Student: What surface does this nanobody cover on its target, a WYL domain-containing protein from Halalkalibacter?

The target sequence is: MEQLLKNSIKEKRMLEMIYQAADGSLSQRIVRIKTFNELHVVAYCYERKGFRMFRLDRILSVQYVRGNREKQVY

The starting nanobody is: QVQLQESGGGLVQAGGSLRLSCTASGRTSSIEAMGWFRQAPGKEREFVATVFLFIGSTDYADSVKGRFTISRDNAKNTVYLQMNSLKPEDTAVYYCAASREGGDRREPSWDYWGQGTQVTVSS

Predicted starting complex, target first:
């Protein structure tokens, strides 16, 4: 996961993230990573049009956005 | 369980500066972000700025970027909003907010709110 986050910042690529909130609820988000450390990630959330901090240990998956999903976010 | 107390509001002439403070007390260890919103008369409350406490990164509304700076004093559970080059349109009640869930620009992502402090910018 860490190497994907580093590469996404360098390449300025959007990620699809599955995140589990503290209440156990799951969400899927289209994000662009701003910065991260060992425990936390700050990313721009396209649906919310703003930055949010995420706990790394609650990110269930990340992957590059593919195909026409990038166009739908814009 | 978390109480937020704003201070530093007041009357200032356009072009002037003010520094707002917000001190958190109570069960503060669960707070992941602190930030500021504002509400002008007759308008909806709007996002101003966020600091993400564990990583130190910030976010700003476009209307204040370059003029306002949010910061944190790690020792005092206090965040500050330095407001420079103030304009009459910055006149509002400023609310401190805190979030247990990383905080975004939307009001529902914020769990705790202060009572607000009035900022009035005269021309």
């Amino acid at each position: 996961m860490e190497q994907l986050l580093k590469n996404s910042i360098k390449e300025k690529r959007m990620l699809e993230m599955i995140y589990q909130a503290a209440d156990g609820s799951l969400s899927q988000r289209i994000v662009r990573i701003k910065t991260f450390n060992e425990l936390h990630v700050v990313a721009y959330c396209y649906e919310r049009k703003g930055f949010r901090m995420f706990r790394l240990d609650r990110i269930l998956s990340v992957q590059y956005v593919r195909g026409n999903r990038e166009k739908q976010v814009y | 369980q978390v109480q937020l107390q704003e201070s530093g509001g007041g009357l200032v002439q356009a072009g002037g500066s003010l520094r707002l403070s917000c001190t958190a007390s109570g069960r503060t260890s669960s707070i992941e972000a602190m930030g500021w919103f504002r509400q002008a008369p007759g308008k909806e409350r709007e996002f101003v700025a966020t600091v993400f406490l564990f990583i130190g990164s910030t976010d700003y509304a476009d209307s204040v970027k370059g003029r306002f700076t949010i910061s944190r004093d790690n020792a005092k559970n206090t965040v500050y909003l330095q407001m420079n080059s103030l304009k009459p349109e910055d006149t509002a009640v400023y609310y401190c907010a805190a979030s247990r869930e990383g905080g975004d620009r939307r009001e529902p992502s914020w769990d705790y709110w202060g009572q607000g402090t009035q900022v009035t910018v005269s021309s």

Tutor: It covers mostly strands and neighbouring loops, where the target's hydrophobic Val42, Phe51 and Met53 lie among basic residues such as Lys34, Arg48, Arg52 and Arg58. Numbering runs sequentially along each chain, without an antibody scheme. All structures and binding outcomes here are computed, not measured. Each step modifies the template, meaning the best design so far.

Student: The binder's Phe52, in CDR2, rests against the target's Val42, Phe51, Arg52 and Met53. Does F52G improve recognition?

Tutor: No, predicted recognition worsens, and no reliable binding arrangement emerges. Glycine has no side chain, so it probably leaves a hole over this largely hydrophobic patch.

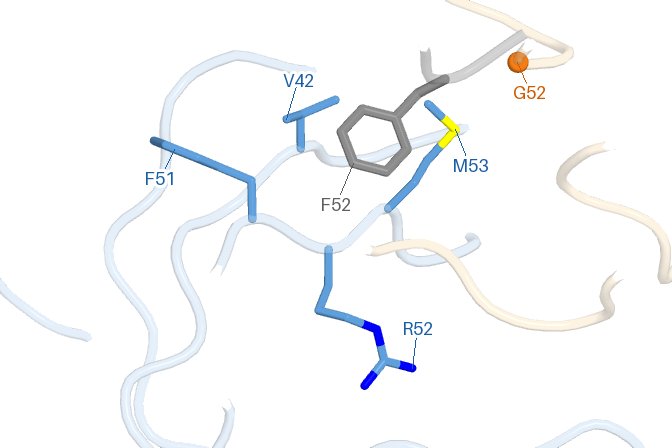
F52G beside the target's Val42, Phe51, Arg52 and Met53, with the old side chain gray, the new one orange and target residues blue. Dashes in these pictures mark polar contacts in a single prediction; some don't hold up in repeat predictions, and the text doesn't count them.

Student: Glu32 in CDR1 touches the target's Met53 and Arg55, while Arg106 in CDR3 lies against the target's like-charged Arg48. Could E32F/R106K boost binding?

Tutor: No, the prediction is weaker binding, with an uncertain pose. The pair removes an acid near Arg55 and keeps a positive charge near Arg48, but I cannot separate their effects.

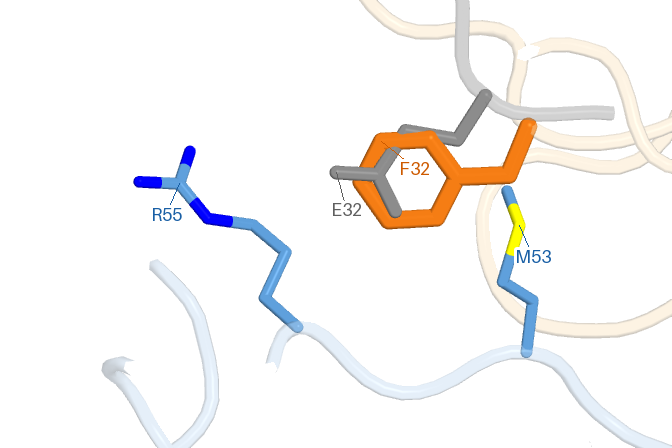
E32F with the target's Met53 and Arg55.

Student: In CDR2, Ile55 contacts the target's Thr35, Phe36, Asn37, His40 and Val42. The binder's Asp59 touches the target's Phe51 and hydrogen-bonds to its backbone. After I55D/D59P, is binding tighter or looser?

Tutor: Looser, the model suggests, and it cannot place the binder confidently. Burying a charge at 55 could be costly, and proline at 59 cannot reproduce aspartate's hydrogen bond.

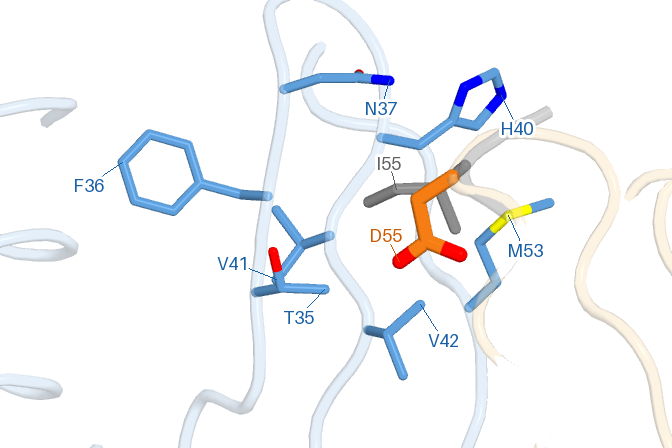
I55D, laid onto the earlier pose, with the target's Thr35 to Asn37, His40 to Val42, and Met53.

Student: Ser57 in CDR2 hydrogen-bonds to the target's Lys34 and touches its Val42. Arg105 in CDR3 lies on the target's Gly50. Does S57L/R105N improve recognition?

Tutor: No, computed recognition declines, and the pose is doubtful. Leucine lacks serine's hydroxyl, and asparagine may be too short to cover Gly50. Either could be responsible.

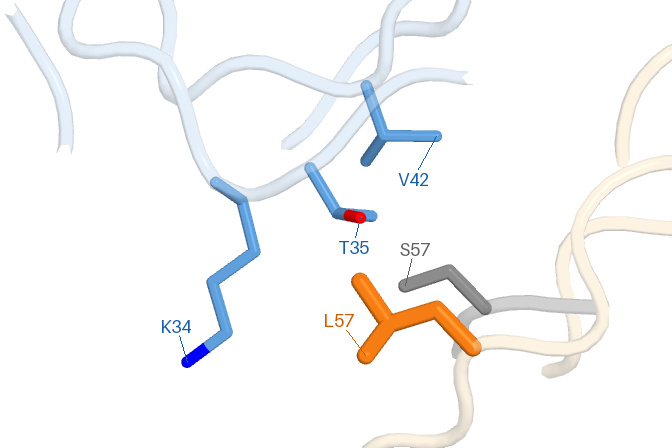
S57L with the target's Lys34, Thr35 and Val42.

Student: Pro108 in CDR3 makes no lasting contact with the target. Could P108D boost binding?

Tutor: Yes, a large boost is predicted, and this becomes the template. Asp108 forms a salt bridge with the target's Arg48. The binder's Asp104 now touches Arg48 too, its Arg106 hydrogen-bonds to the backbone of the target's Glu47, and its Phe54 gains a backbone hydrogen bond to the target's Asn37. Pairing Arg48 with an acid plausibly steadies the whole interface.

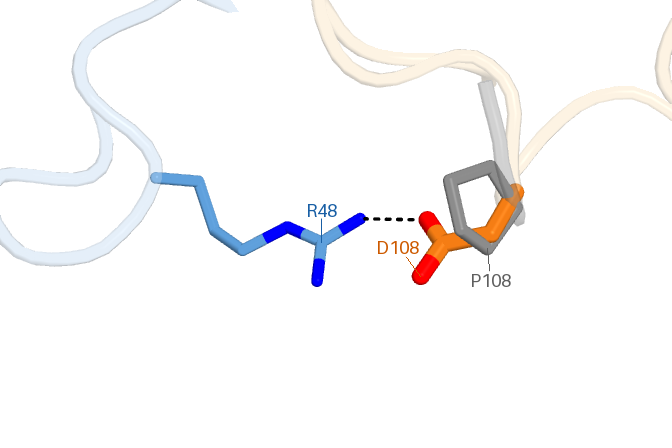
P108D with the target's Arg48.

Student: Besides that Glu47 bond, the binder's Arg106 still sits against the target's Arg48, which Ser109 in CDR3 only grazes. After R106Q/S109A, is binding tighter or looser?

Tutor: Tighter, by the prediction, so both replacements enter the template. Gln106 gives up the Glu47 bond but hydrogen-bonds to Arg48's side chain and backbone, while Ala109 still only grazes it. Trading repulsion for hydrogen bonds is a plausible reason, though neither replacement appears alone.

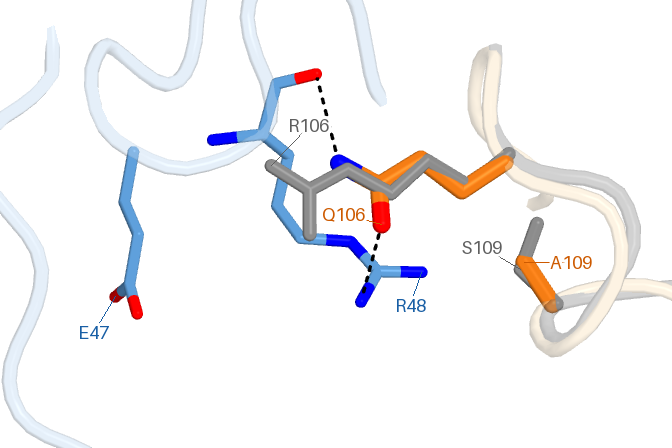
R106Q/S109A with the target's Glu47 and Arg48.

Student: Phe54 in CDR2 has its Asn37 bond and touches the target's His40 and Met53. Glu101 in CDR3 contacts the target's Ala21 and Ala22, hydrogen-bonds to Ala22's backbone, and forms salt bridges with its Arg52 and Arg58. Does F54W/E101D improve recognition?

Tutor: No, modelled recognition worsens. Asp101 keeps those contacts and adds a backbone hydrogen bond to Arg52. Trp54 still touches His40 and Met53 but loses the Asn37 bond, and the binder's Ile55 loses a contact with Met53. The bigger ring may shift CDR2, although the shorter acid could also matter.

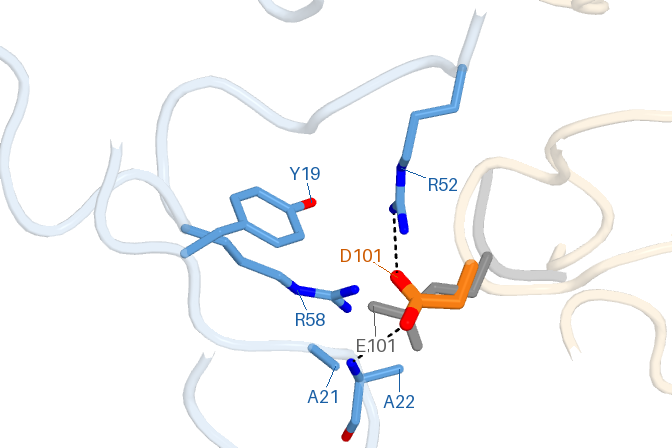
E101D with the target's Tyr19, Ala21, Ala22, Arg52 and Arg58.

Student: The binder's Asp59 hydrogen-bonds to the target's Phe51, and its Gln106 to the target's Arg48. Could D59T/Q106F boost binding?

Tutor: No, binding is expected to fall. Both new residues touch the same partners without the hydrogen bonds. The binder's Arg105 gains contact and a hydrogen bond with the target's Lys49, but its Phe54 and Ile55 leave Met53, and its Asp104 no longer rests on Arg48. Simple contact seems a poor substitute for the polar links.

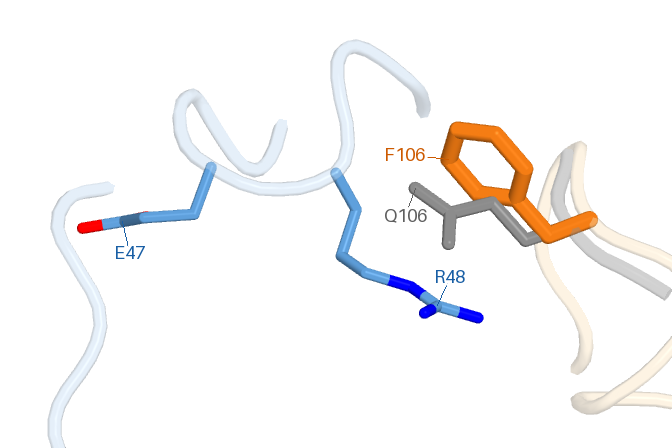
Q106F with the target's Glu47 and Arg48.

Student: The binder's Gln106 and Asp108 both hold the target's Arg48, through hydrogen bonds and a salt bridge. After Q106L/D108P, is binding tighter or looser?

Tutor: Far looser, according to the model. Leu106 merely touches Arg48, and Pro108 makes no stable contact. The binder's Phe54 also loses its Asn37 bond, and its Glu101 leaves the target's Ala21. Removing two polar partners of Arg48 probably explains much of this.

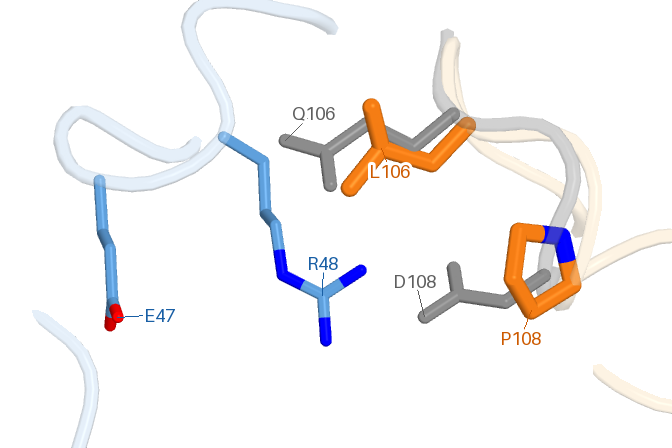
Q106L/D108P with the target's Glu47 and Arg48.

Student: In the template, Asp104 of CDR3 also lies against the target's Arg48 and forms a salt bridge with it. Does D104A improve recognition?

Tutor: No, predicted recognition drops sharply, with no dependable pose. Asp108 apparently cannot compensate, which suggests that Arg48 is best met by both acids. Asp104 may also help shape the loop.

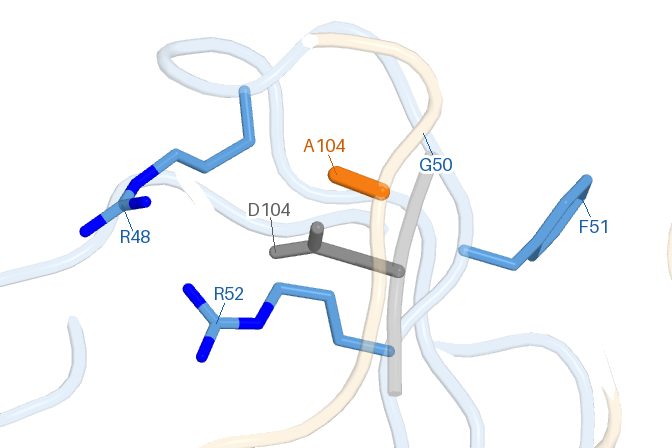
D104A with the target's Arg48, Gly50, Phe51 and Arg52.

Student: The binder's Asp59 touches the ring-bearing Phe51 of the target and bonds to its backbone. Could D59I boost binding?

Tutor: No, the computed loss is large, and the binder's placement is uncertain. Isoleucine might suit an aromatic neighbour, but its side chain cannot accept a backbone hydrogen bond, which seems to matter more here.

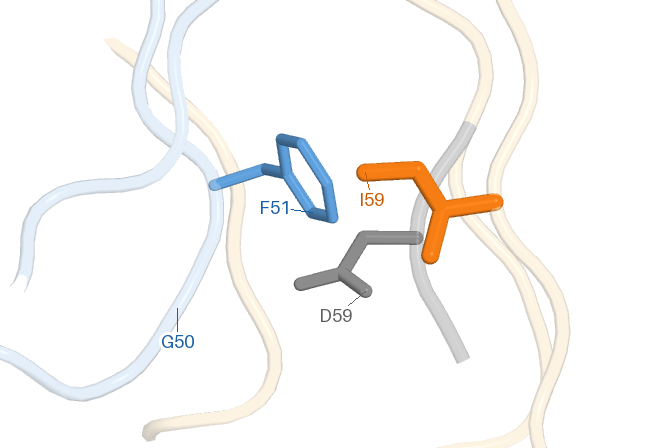
D59I with the target's Gly50 and Phe51.

Student: The binder's Glu101 links the target's Ala21 and Ala22 with its Arg52 and Arg58. After E101Y, is binding tighter or looser?

Tutor: Much looser, the prediction says. Tyr101 only touches Ala22, losing both salt bridges and the hydrogen bond. The binder's Phe54 also lets go of the target's Asn37 and Met53. A neutral ring presumably cannot replace a carboxylate beside two arginines.

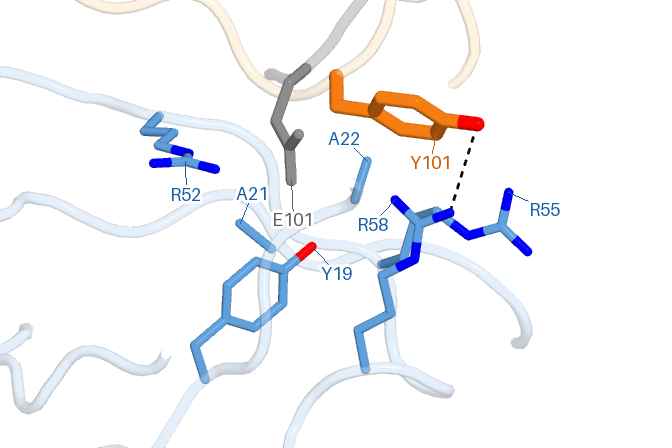
E101Y with the target's Tyr19, Ala21, Ala22, Arg52, Arg55 and Arg58.

Student: The binder's Phe54 meets the target's Asn37, His40 and Met53. Does F54I improve recognition?

Tutor: No, recognition is predicted to worsen. Ile54 keeps only His40, and the binder's Ile55 loses Asn37 and Met53. As with tryptophan, a different shape may disturb how this part of CDR2 sits.

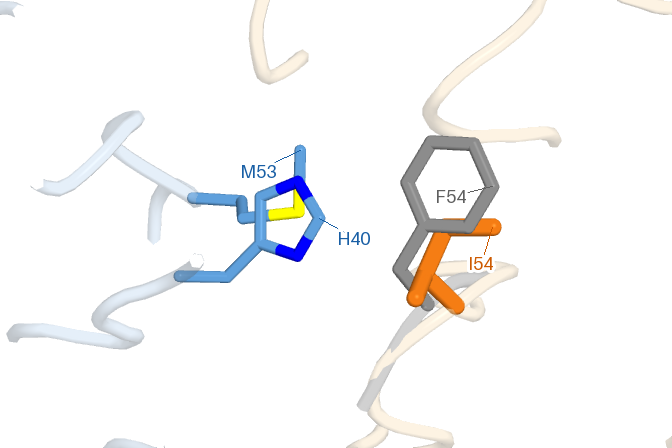
F54I with the target's His40 and Met53.

Student: Gly102 in CDR3 makes a backbone-to-backbone hydrogen bond with the target's Met53, and the binder's Gln106 bonds to the target's Arg48. Could G102L/Q106R boost binding?

Tutor: No, modelled binding falls steeply, and no convincing pose appears. Leucine may crowd the close backbone approach, while arginine restores a like charge beside Arg48. Earlier templates bind with Arg106 in the model, so I suspect leucine more, without proof.

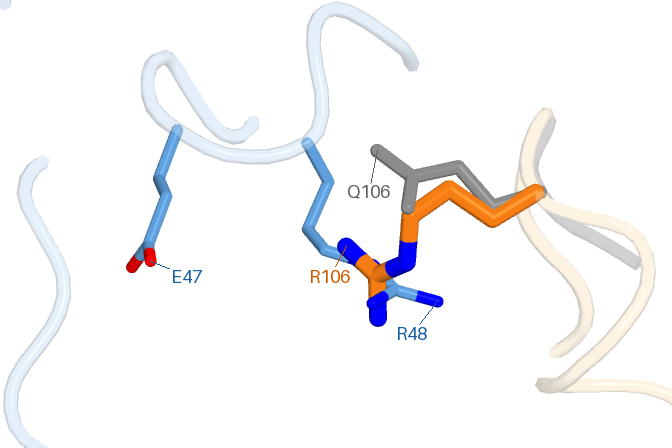
Q106R, laid onto the earlier pose, with the target's Glu47 and Arg48.

Student: Back at the binder's Phe54, whose ring lies against the target's His40 and Met53, is binding tighter or looser after F54Y?

Tutor: Far looser in the prediction, with the pose in doubt. Tyrosine adds just a hydroxyl, which might be crowded or lack a partner, but the contacts do not explain so large an effect.

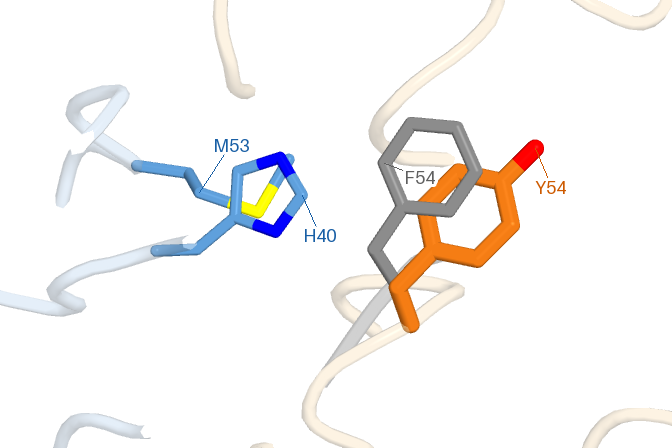
F54Y with the target's His40 and Met53.

Student: The binder's Arg105 lies on the target's Gly50, and its Ala109 only brushes the target's Arg48. Does R105Y/A109V improve recognition?

Tutor: No, computed recognition is much poorer, and the complex is not reliably placed. A rigid ring at 105 or a branched side chain at 109 could distort the stretch of CDR3 facing Arg48.

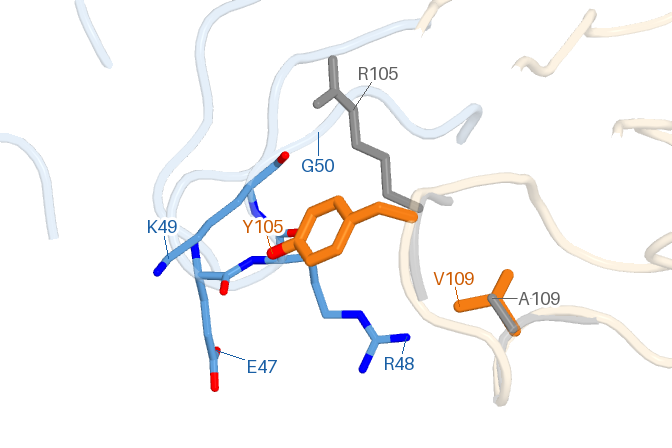
R105Y/A109V, laid onto the earlier pose, with the target's Glu47, Arg48, Lys49 and Gly50.

Student: The binder's Asp59 accepts a hydrogen bond from the backbone of the target's Phe51. Could D59E boost binding?

Tutor: No, weaker binding is expected. Glu59 still touches Phe51 and gains a salt bridge with the target's Lys34, but loses the backbone bond. With the threonine and isoleucine variants, this suggests that aspartate's precise reach matters more than charge alone.

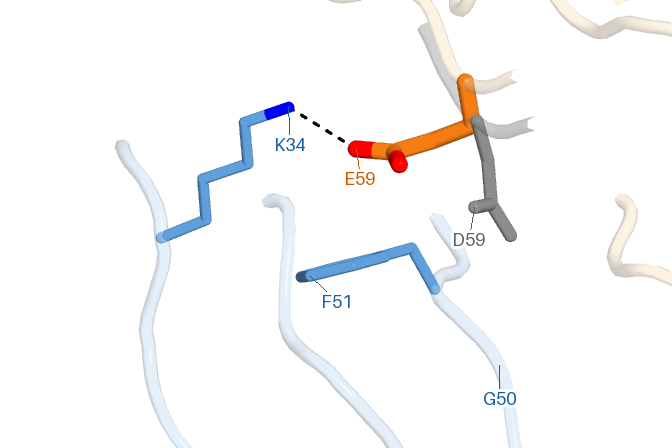
D59E with the target's Lys34, Gly50 and Phe51.

Student: Neither Gly56 in CDR2 nor Arg100 in CDR3 makes steady contact with the target. After G56D/R100L, is binding tighter or looser?

Tutor: Tighter, the model indicates, and this becomes the template. Neither new residue makes steady contact either, and the binder's Glu101 loses its salt bridge with the target's Arg52, so contacts do not explain the gain. A more negative binder may suit this basic surface.

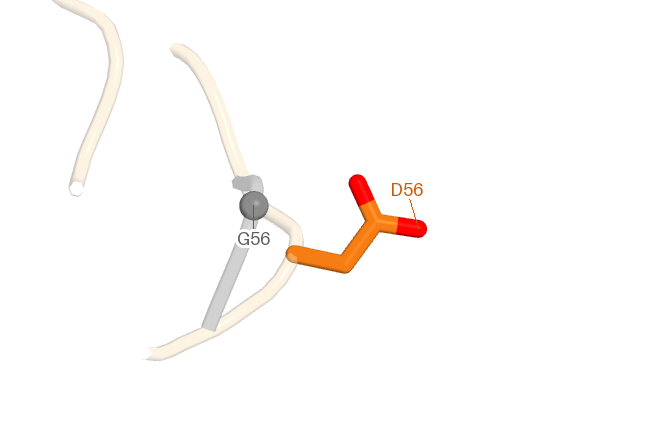
G56D, with no target residue close enough to be drawn.

Student: The binder's Phe52 covers the target's Val42, Phe51, Arg52 and Met53, and its Gly102 pairs with Met53's backbone. Does F52R/G102T improve recognition?

Tutor: No, predicted recognition is far worse, with no trustworthy pose. Arginine brings positive charge to a hydrophobic patch beside the target's Arg52, and threonine may obstruct the backbone pairing. Either could suffice.

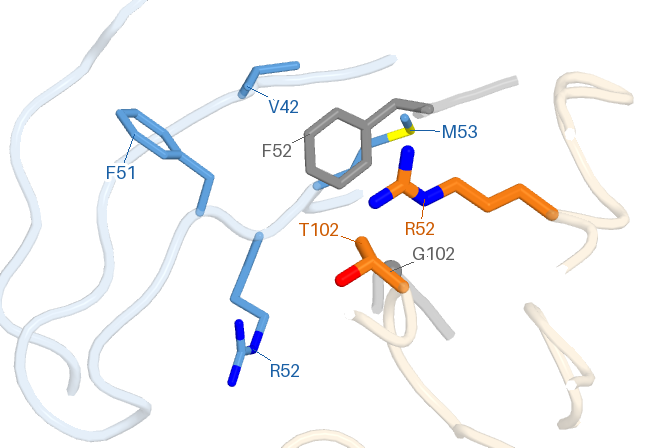
F52R/G102T with the target's Val42, Phe51, Arg52 and Met53.

Student: Which design comes out best?

Tutor: The one carrying G56D/R100L/R106Q/P108D/S109A. It is predicted to bind far better than the start, with a confidently modelled interface.

Its sequence is: QVQLQESGGGLVQAGGSLRLSCTASGRTSSIEAMGWFRQAPGKEREFVATVFLFIDSTDYADSVKGRFTISRDNAKNTVYLQMNSLKPEDTAVYYCAASLEGGDRQEDAWDYWGQGTQVTVSS

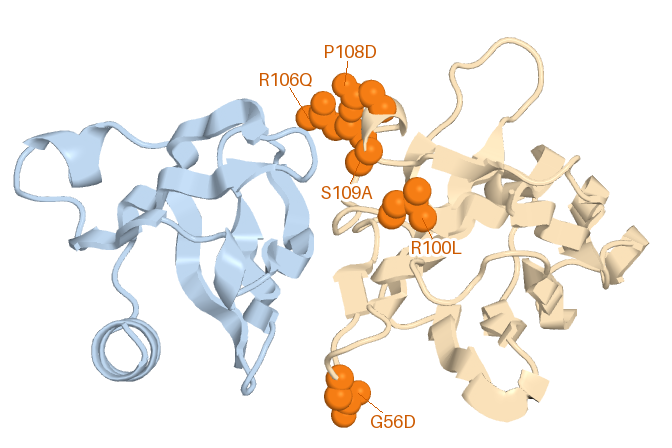
The final complex, with the target pale blue, the binder pale orange and side chains that differ from the start as orange spheres.

Student: So what does this target want from a binder?

Tutor: The predictions favor surrounding the target's Arg48 with acids at binder positions 104 and 108 and a neutral hydrogen-bonding glutamine at 106. They also favor an acid at 101, near the target's Arg52 and Arg58, and specifically aspartate at 59, for the backbone of the target's Phe51.

For the patch around the target's His40, Val42 and Met53, they favor phenylalanines at binder positions 52 and 54. The binder's Ile55 packs there too, its Ser57 bonds to the target's Lys34, and its Gly102 pairs with Met53's backbone, though these three are only ever replaced alongside other residues.

They argue against positive charge beside Arg48, hydrophobic replacements for the anchoring acids, added bulk at 102, and reshaping the phenylalanines, even by one hydroxyl at 54.